# A nanobody against a helix and neighbouring loops of acylphosphatase

An alanine on a helix of the target stood out at this binding site: although its side chain is only a methyl group, the starting nanobody packed against it and hydrogen bonded to its backbone. The target was acylphosphatase from a Lentisphaerota bacterium, and the binder was a 119-residue nanobody (VHH). All structures and binding effects described here came from computation, and none was measured.

Target sequence: MSPKNNVRREVYFSGQVQGVGFRYTVMRLAANREVTGFVRNLPDGRVQMIAEGASGEIDRLLDGIRDAMGGYVQDEETTEASATGEFLTFGVR

Starting nanobody sequence: QVQLQESGGGLVQSGGSLRLSCAASRNISDFLIMGWYRQAPGNQRELVASINLSGFTRYVDSVKGRFTISRDIAENTVYLQMNSLNPEDTAVYYCKGTALEGGEIEDYWGKGTQVTVSS

The two are predicted to dock like this:
């Protein structure tokens, strides 16, 4: 199967997710995966992650985030689309 | 203090090949991502290729199929194999590593190595 079946997931984390090292935990976990994109704090107190890659790689990234930081998260909201290919790295914004 | 030292640059004819090395003074597994950047005179420094902890690689379109980034964790070295070079590849090439230091993102840069491709 071609890597061209990559997806884009926009994930919004709600809860006590800012000021607790959440974004840097996400970046560290993503650095061990075949994913690109970014994570950032939003003005409304949520954290936004945009991740592109194979669905299974993003699933494993999300599992890692839940294992590491799930105690801070009250809700996850996810939308999915085809990957854009626009990212060359995974970063914190 | 973290040091990155590039080597392998030089003068090469169009169509030729070069292999750049970036030796790190610390375990390269400490970097969340490493990459090669290049800067031609009058231009901004731009990403050429990157590799993360899992070995996942990405390339700017202009070098896909010609350049390969790789690493040797035991030797603490990242490589850029450059094939089918053309004059537009002429630039100073820099190695970069990005790490988390005390909860902050820190970027480390090498001094650069000149690559000159003659027609």
């Amino acid at each position: 199967m071609s890597p061209k079946n990559n997806v884009r997931r926009e994930v919004y984390f709600s809860g006590q997710v800012q000021g607790v090292g959440f974004r840097y935990t996400v970046m560290r976990l993503a650095a061990n995966r075949e994913v690109t994109g970014f994570v950032r704090n939003l003005p409304d107190g949520r954290v936004q992650m945009i991740a592109e890659g194979a669905s299974g790689e993003i699933d494993r990234l999300l599992d890692g985030i839940r294992d590491a930081m799930g105690g801070y998260v009250q809700d996850e909201e996810t939308t999915e689309a085809s990957a854009t290919g626009e990212f060359l790295t995974f970063g914190v914004r | 203090q973290v040091q990155l030292q590039e080597s392998g640059g030089g003068l090469v004819q169009s169509g030729g090949s070069l292999r750049l090395s970036c030796a790190a003074s610390r375990n390269i597994s400490d970097f969340l991502i490493m990459g090669w950047y290049r800067q031609a005179p009058g231009n901004q420094r731009e990403l050429v290729a990157s590799i993360n902890l899992s070995g996942f690689t990405r390339y700017v379109d202009s070098v896909k199929g010609r350049f390969t980034i790789s690493r040797d964790i035991a030797e603490n070295t990242v490589y850029l194999q450059m094939n089918s070079l053309n004059p537009e590849d002429t630039a100073v090439y820099y190695c970069k590593g990005t790490a988390l230091e005390g909860g902050e993102i820190e970027d480390y840069w090498g001094k650069g190595t000149q690559v000159t491709v003659s027609s």

Residues were numbered sequentially along each chain, without an antibody numbering scheme. The alanine was the target's Ala31, held mainly by the binder's CDR2. Along the same helix, CDR1 and CDR3 covered the target's Tyr24, Met27 and Arg28, while other binder residues reached its Leu88 and Thr89 in a loop near the C terminus. Each trial changed the best design so far and was compared with it.

## The helix face and the C-terminal loop

Trial 1 changed the binder's serine 50 to lysine and leucine 100 to phenylalanine, and the variant was predicted to bind worse. Ser50 in CDR2 had hydrogen bonded to the backbone of the target's Leu88, and Leu100 in CDR3 had packed against its Tyr24. Both replacements were bulkier and may have crowded the interface, but the variant could not be placed reliably on the target.

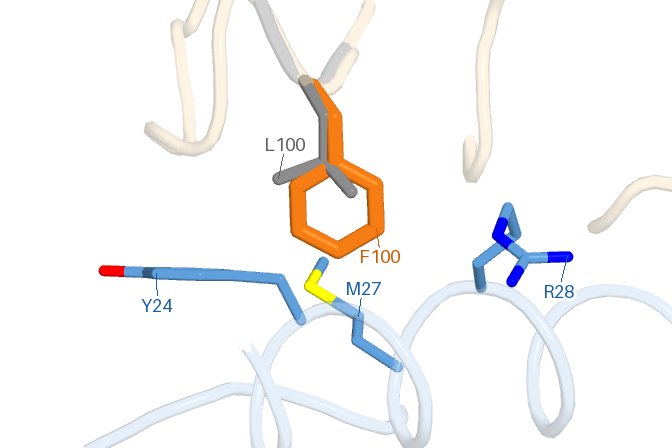
Leucine 100 to phenylalanine, overlaid on the earlier pose near Tyr24, Met27 and Arg28, with the old side chain gray, the new one orange and target residues blue. The close-ups each come from a single predicted structure, whose polar contacts are dashed; the discussion ignores those that don't recur across predictions.

In trial 2, changing threonine 98 to proline and isoleucine 105 to serine in CDR3 was predicted to destabilize the complex greatly. Thr98 had only grazed the target's Met27, whereas Ile105 had lain against its Tyr24, Met27 and Val92. No dependable binding mode emerged. Serine probably gave up hydrophobic packing, and proline may have distorted the loop's base.

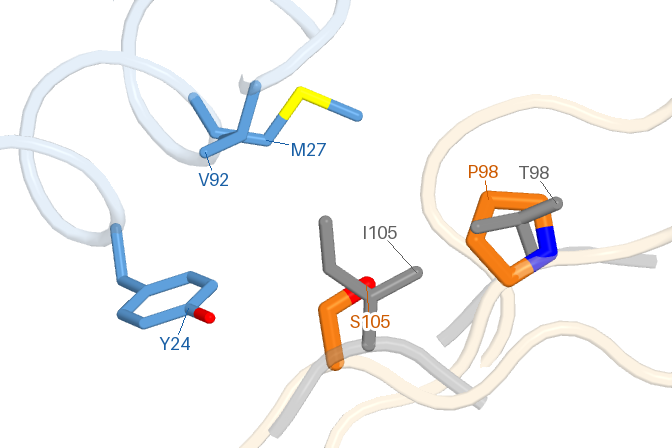
Threonine 98 to proline and isoleucine 105 to serine, with the target's Tyr24, Met27 and Val92.

Trial 3 changed leucine 53 to lysine and leucine replaced serine 54; much worse binding was predicted. Both original CDR2 residues had made backbone hydrogen bonds to the target's Ala31 and packed on its Asn32. Added charge or bulk may have disturbed this close approach of the main chains, although the variant's position was too uncertain to tell.

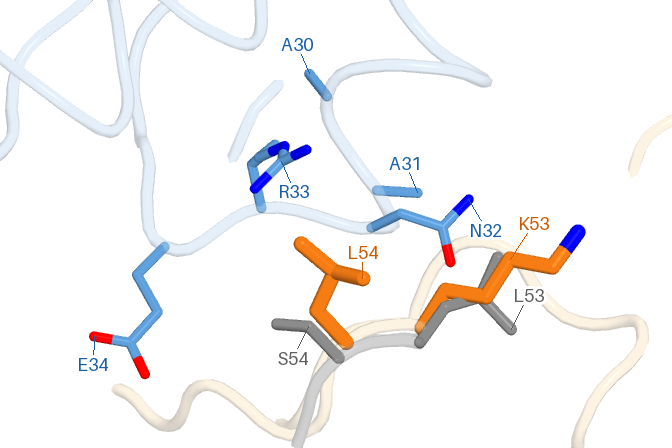
Leucine 53 to lysine and serine 54 to leucine, overlaid on the earlier pose beside target residues Ala30 to Glu34.

Changing arginine 58 to lysine in trial 4 was predicted to stabilize the complex greatly, and the change was carried forward. Like Arg58, Lys58 in CDR2 packed against the target's Thr36 and Leu88, but it lacked the hydrogen bond to the backbone of the target's Phe87. The slimmer side chain may have fitted more easily while retaining the positive charge. The contacts alone did not explain the gain.

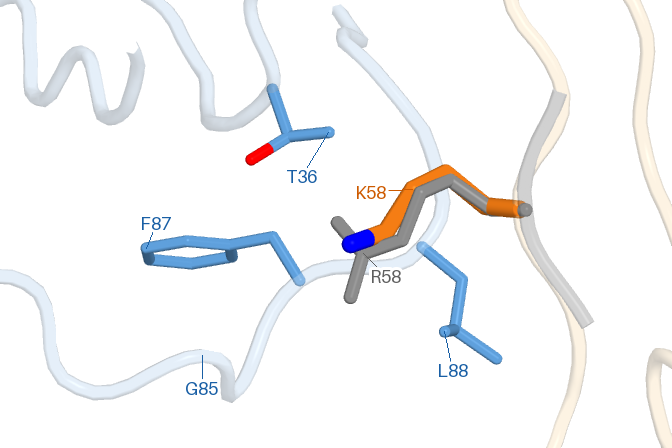
Arginine 58 to lysine, with the target's Thr36, Phe87 and Leu88.

## The end of the helix and the edge of CDR3

With leucine 32 changed to methionine and phenylalanine 56 to leucine, the trial 5 variant was predicted to bind much worse. Leu32 in CDR1 had rested on the target's Met27, Arg28 and Ala31, and Phe56 in CDR2 on its Glu34 and Val35. The variant had no trustworthy placement. Both replacements were hydrophobic, which suggested that shape mattered at one or both positions.

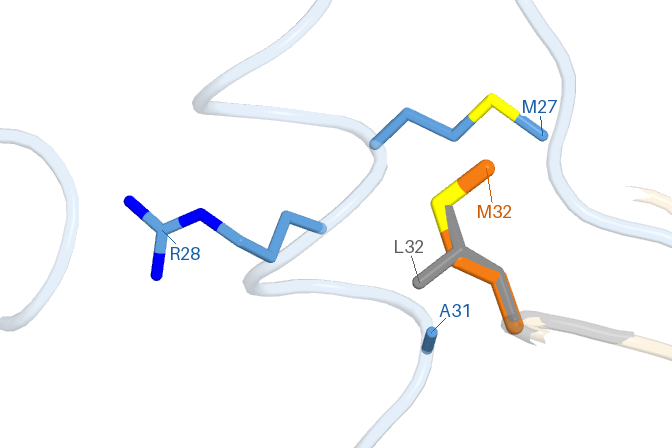
Leucine 32 to methionine, overlaid on the earlier pose against the target's Met27, Arg28 and Ala31.

Trial 6 combined asparagine 52 to glutamine with serine 54 to glycine, and a large destabilization was predicted. Asn52 in CDR2 had hydrogen bonded to the backbone of the target's Ala31 and Arg33, while Ser54 by then only packed on its Asn32. Glutamine's extra methylene could have displaced the amide, and glycine could have loosened the turn. The unresolved pose distinguished neither possibility.

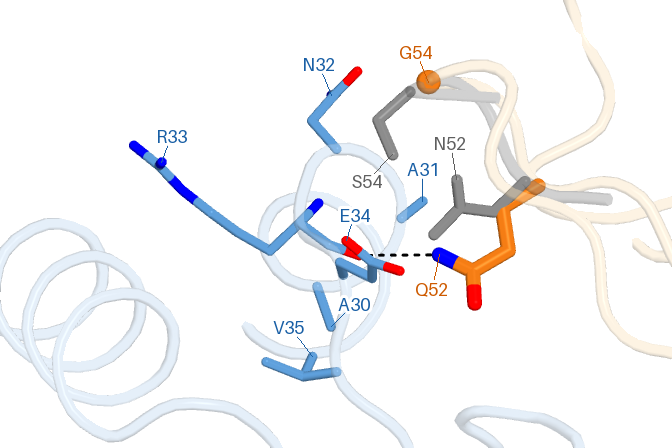
Asparagine 52 to glutamine and serine 54 to glycine, beside target residues Ala30 to Val35.

Glycine 103 to asparagine, in trial 7, left predicted binding essentially unchanged and was not kept. Both versions of this CDR3 residue merely brushed the target's Tyr24, consistent with a position at the interface rim.

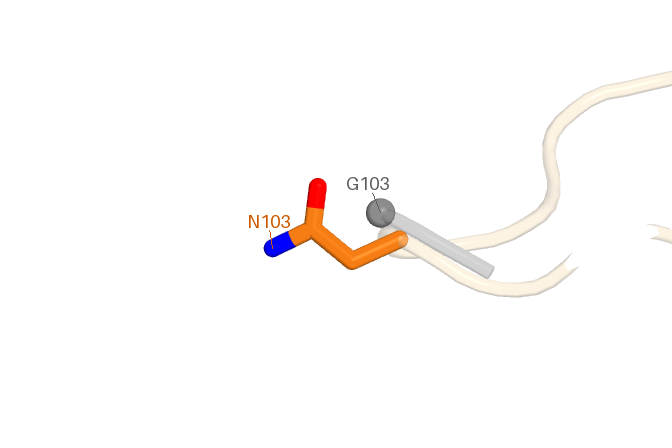
Glycine 103 to asparagine, with no target residue near enough to be drawn.

Trial 8 changed leucine 32 to tyrosine and lysine 58 to leucine, which was predicted to destabilize the complex severely. Leu32 had packed on the target's helix around Arg28, and Lys58 on its Thr36 and Leu88. Tyrosine may have been too large for the first site, while leucine removed length and charge at the second. No reliable arrangement was found.

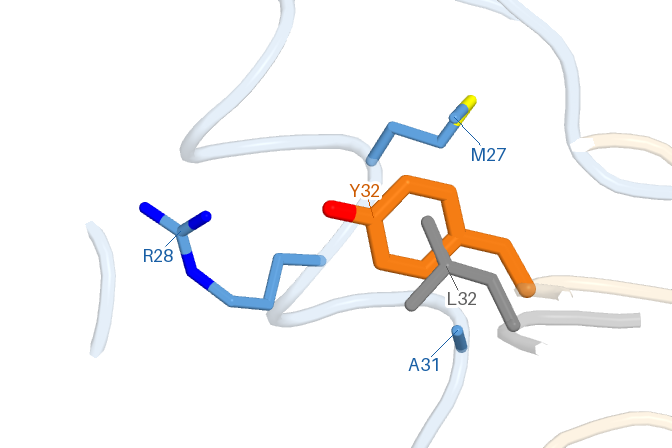
Leucine 32 to tyrosine, with the target's Met27, Arg28 and Ala31.

For trial 9, leucine 32 to isoleucine and asparagine 52 to methionine gave a variant predicted to bind far worse. Both original residues had packed on the target's Ala31, and the new pose was uncertain. Methionine could not reproduce the amide's hydrogen bonds to the target backbone, a plausible cause, although isoleucine's different branching might also have contributed.

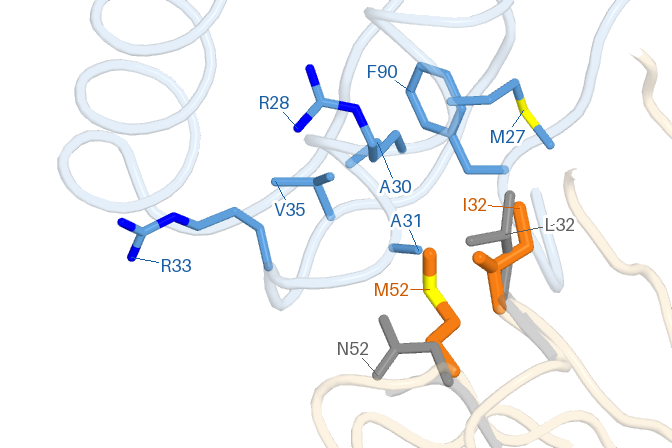
Leucine 32 to isoleucine and asparagine 52 to methionine, with target residues including Met27, Arg28, Ala31 and Arg33.

The changes in trial 10, serine 50 to phenylalanine and phenylalanine 56 to histidine, were predicted to destabilize the complex strongly. The first removed the hydroxyl that had bonded to the backbone of the target's Leu88. The second put a smaller, more polar ring where Phe56 had met the target's Glu34 and Val35. Either could have been responsible, and the binder's placement remained unsettled.

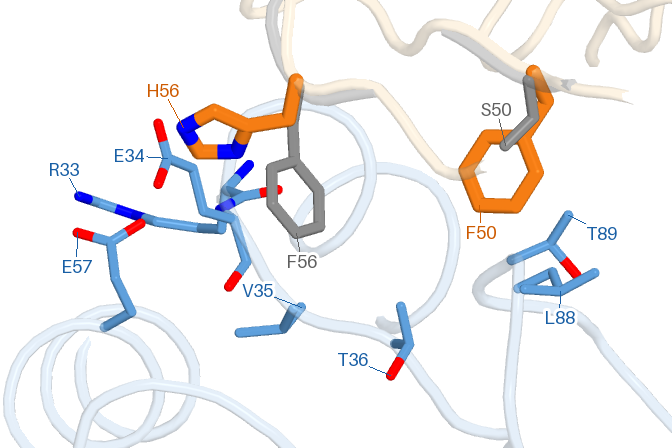
Serine 50 to phenylalanine and phenylalanine 56 to histidine, overlaid on the earlier pose near the target's Glu34, Val35, Leu88 and Thr89.

## CDR3 along the helix and the CDR2 turn

Trial 11 changed leucine 100 to phenylalanine alone, and the variant was predicted to bind worse. Leu100 had packed on the target's Tyr24 and Arg28, but Phe100 retained only Tyr24. The flat ring apparently fitted between these side chains less well than leucine, which may also have contributed to the trial 1 result.

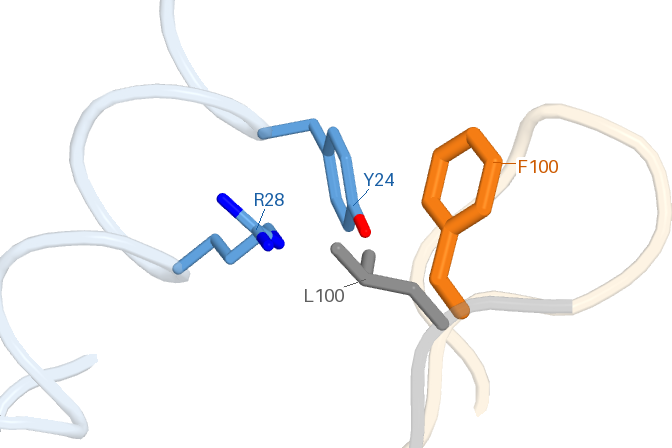
Leucine 100 to phenylalanine, with the target's Tyr24 and Arg28.

In trial 12, leucine 53 to valine and leucine 100 to isoleucine were together predicted to destabilize the complex. Val53 preserved the backbone hydrogen bond to the target's Ala31 and the packing on its Ala31 and Asn32. Ile100, like Phe100, kept the target's Tyr24 but lost Arg28. This pointed toward position 100, without excluding a cost from valine.

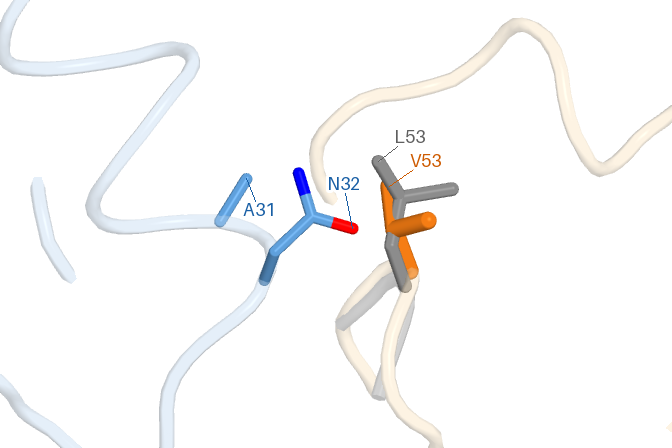
Leucine 53 to valine, with the target's Ala31 and Asn32.

Trial 13, glycine 103 to arginine, made no appreciable difference to predicted binding and was set aside. A glancing contact with the target's Tyr24 gave way to equally faint ones with its Val20 and Gly21. The long, charged side chain seemed to have room but no firm partner.

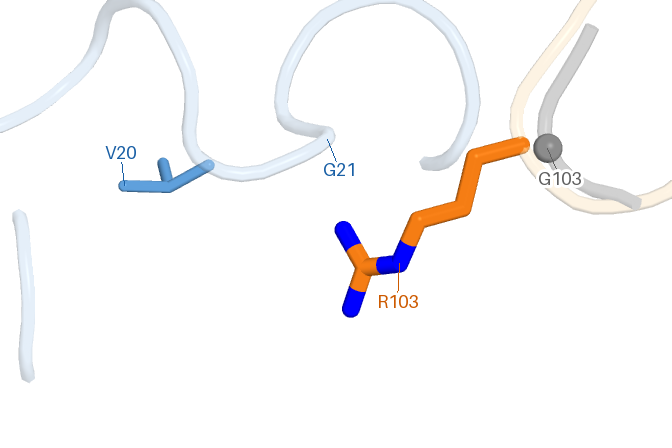
Glycine 103 to arginine, with the target's Val20 and Gly21.

Serine 54 to glycine and glutamate 106 to tyrosine, in trial 14, were predicted to stabilize the complex, and both were carried forward. Gly54 exchanged serine's packing on the target's Asn32 for a backbone hydrogen bond to its Ala31, perhaps because glycine allowed an easier turn. The binder's Phe56 gained contact with the target's Arg33 and lost Val35. Position 106 in CDR3 made no persistent target contact before or after, but an indirect effect remained possible. In hindsight, glutamine was the likelier liability in trial 6.

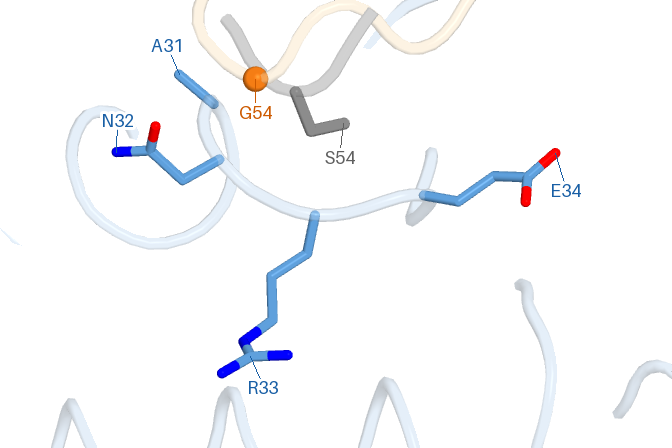
Serine 54 to glycine, beside target residues Ala31 to Glu34.

Trial 15 changed serine 50 to tyrosine and glycine 103 to isoleucine, and the variant was predicted to bind much worse. Tyr50 still hydrogen bonded to the backbone of the target's Leu88 and added packing on its Leu88 and Thr89. Ile103 packed on the target's Tyr24, and the binder's Ile105 reached the target's Val92. These added contacts did not explain the loss, although every larger residue tried at position 50 had accompanied a setback.

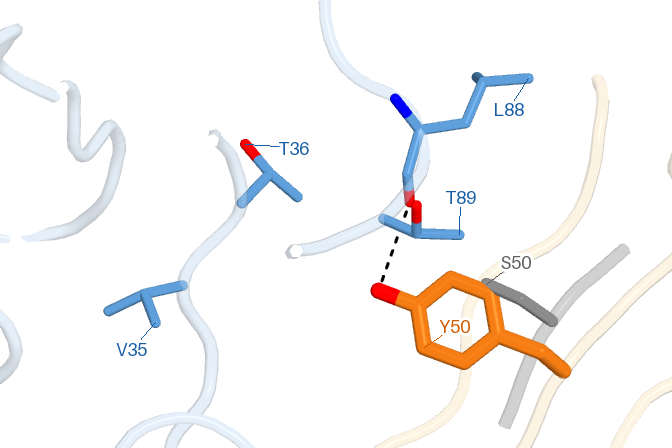
Serine 50 to tyrosine, with the target's Val35, Thr36, Leu88 and Thr89.

With glycine 103 to asparagine and isoleucine 105 to valine, the trial 16 variant was predicted to bind better and became the best design so far. Asn103 now packed against the target's Tyr24, while the shorter Val105 kept that contact and released the target's Met27. Asparagine alone had been neutral in trial 7, so valine, or the glycine and tyrosine adopted since, may have helped CDR3 settle against the ring.

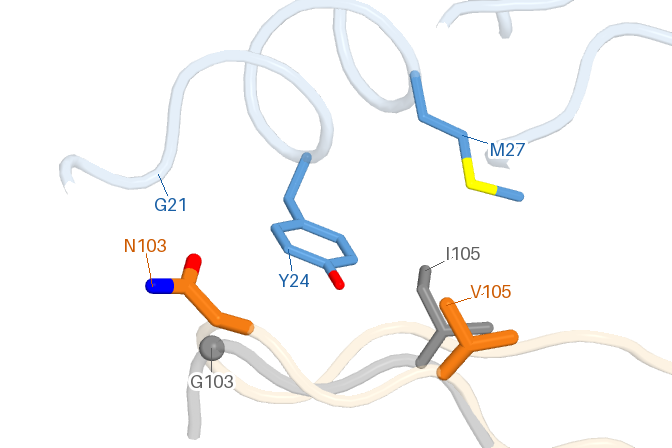
Glycine 103 to asparagine and isoleucine 105 to valine, with the target's Gly21, Tyr24 and Met27.

Trial 17 paired phenylalanine 56 to leucine with leucine 100 to tyrosine and was predicted to destabilize the complex greatly. Phe56 had covered the target's Asn32, Arg33 and Glu34, and Leu100 its Tyr24, Met27 and Arg28. No credible pose was obtained. Both changes had appeared in similar form in earlier losses, so a missing ring at 56 and an added ring at 100 were each plausible causes.

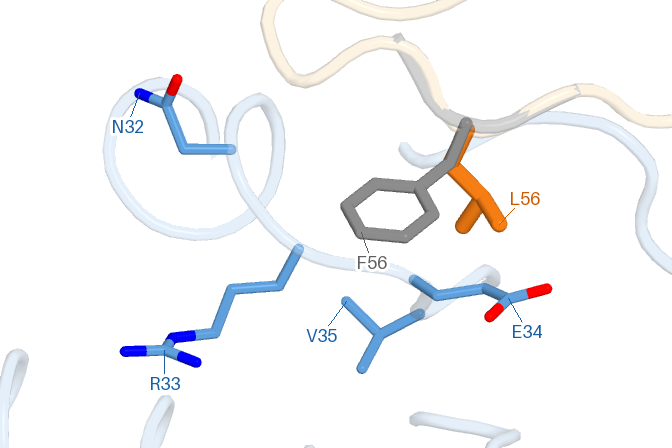
Phenylalanine 56 to leucine, overlaid on the earlier pose beside target residues Asn32 to Val35.

## The whole interface

The best design overall came from trial 16 and was predicted to bind far better than the start. It carried Gly54, Lys58, Asn103, Val105 and Tyr106. In its confidently modelled interface, the backbone of the binder's Gly102 also hydrogen bonded to the target's Arg28.

Final nanobody sequence: QVQLQESGGGLVQSGGSLRLSCAASRNISDFLIMGWYRQAPGNQRELVASINLGGFTKYVDSVKGRFTISRDIAENTVYLQMNSLNPEDTAVYYCKGTALEGNEVYDYWGKGTQVTVSS

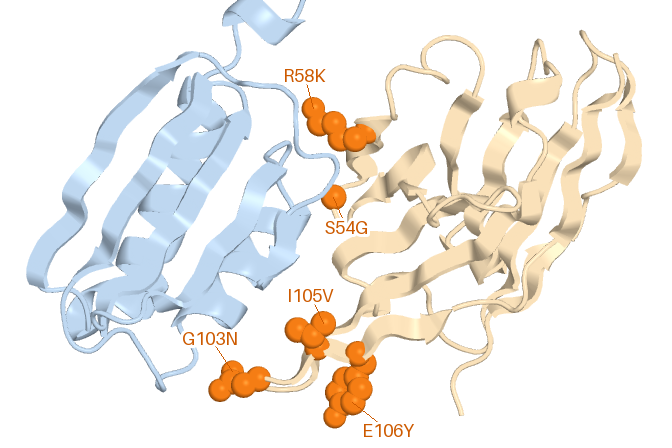
The whole final complex, with the target pale blue, the binder pale orange and side chains that differ from the start as orange spheres.

The predictions favored a binder that gripped the target's backbone at Ala31 and Arg33, using a short amide at position 52 and the main chain of Leu53 and Gly54, with phenylalanine at 56 covering the adjoining target residues. On the helix face formed by the target's Tyr24, Met27 and Arg28, they favored leucines at binder positions 32 and 100, with asparagine at 103 and valine at 105 together against Tyr24. At the target's Leu88, they favored a small hydroxyl side chain at binder position 50 and lysine over arginine at 58.

The changes to avoid, on these predictions, were aromatic or beta-branched residues at binder position 100, bulk at 50, and replacements of Leu32, Asn52 or Phe56, although most of that evidence came from paired changes. Modest adjustments of fit were favored, and additional contacts did not by themselves mean better predicted binding.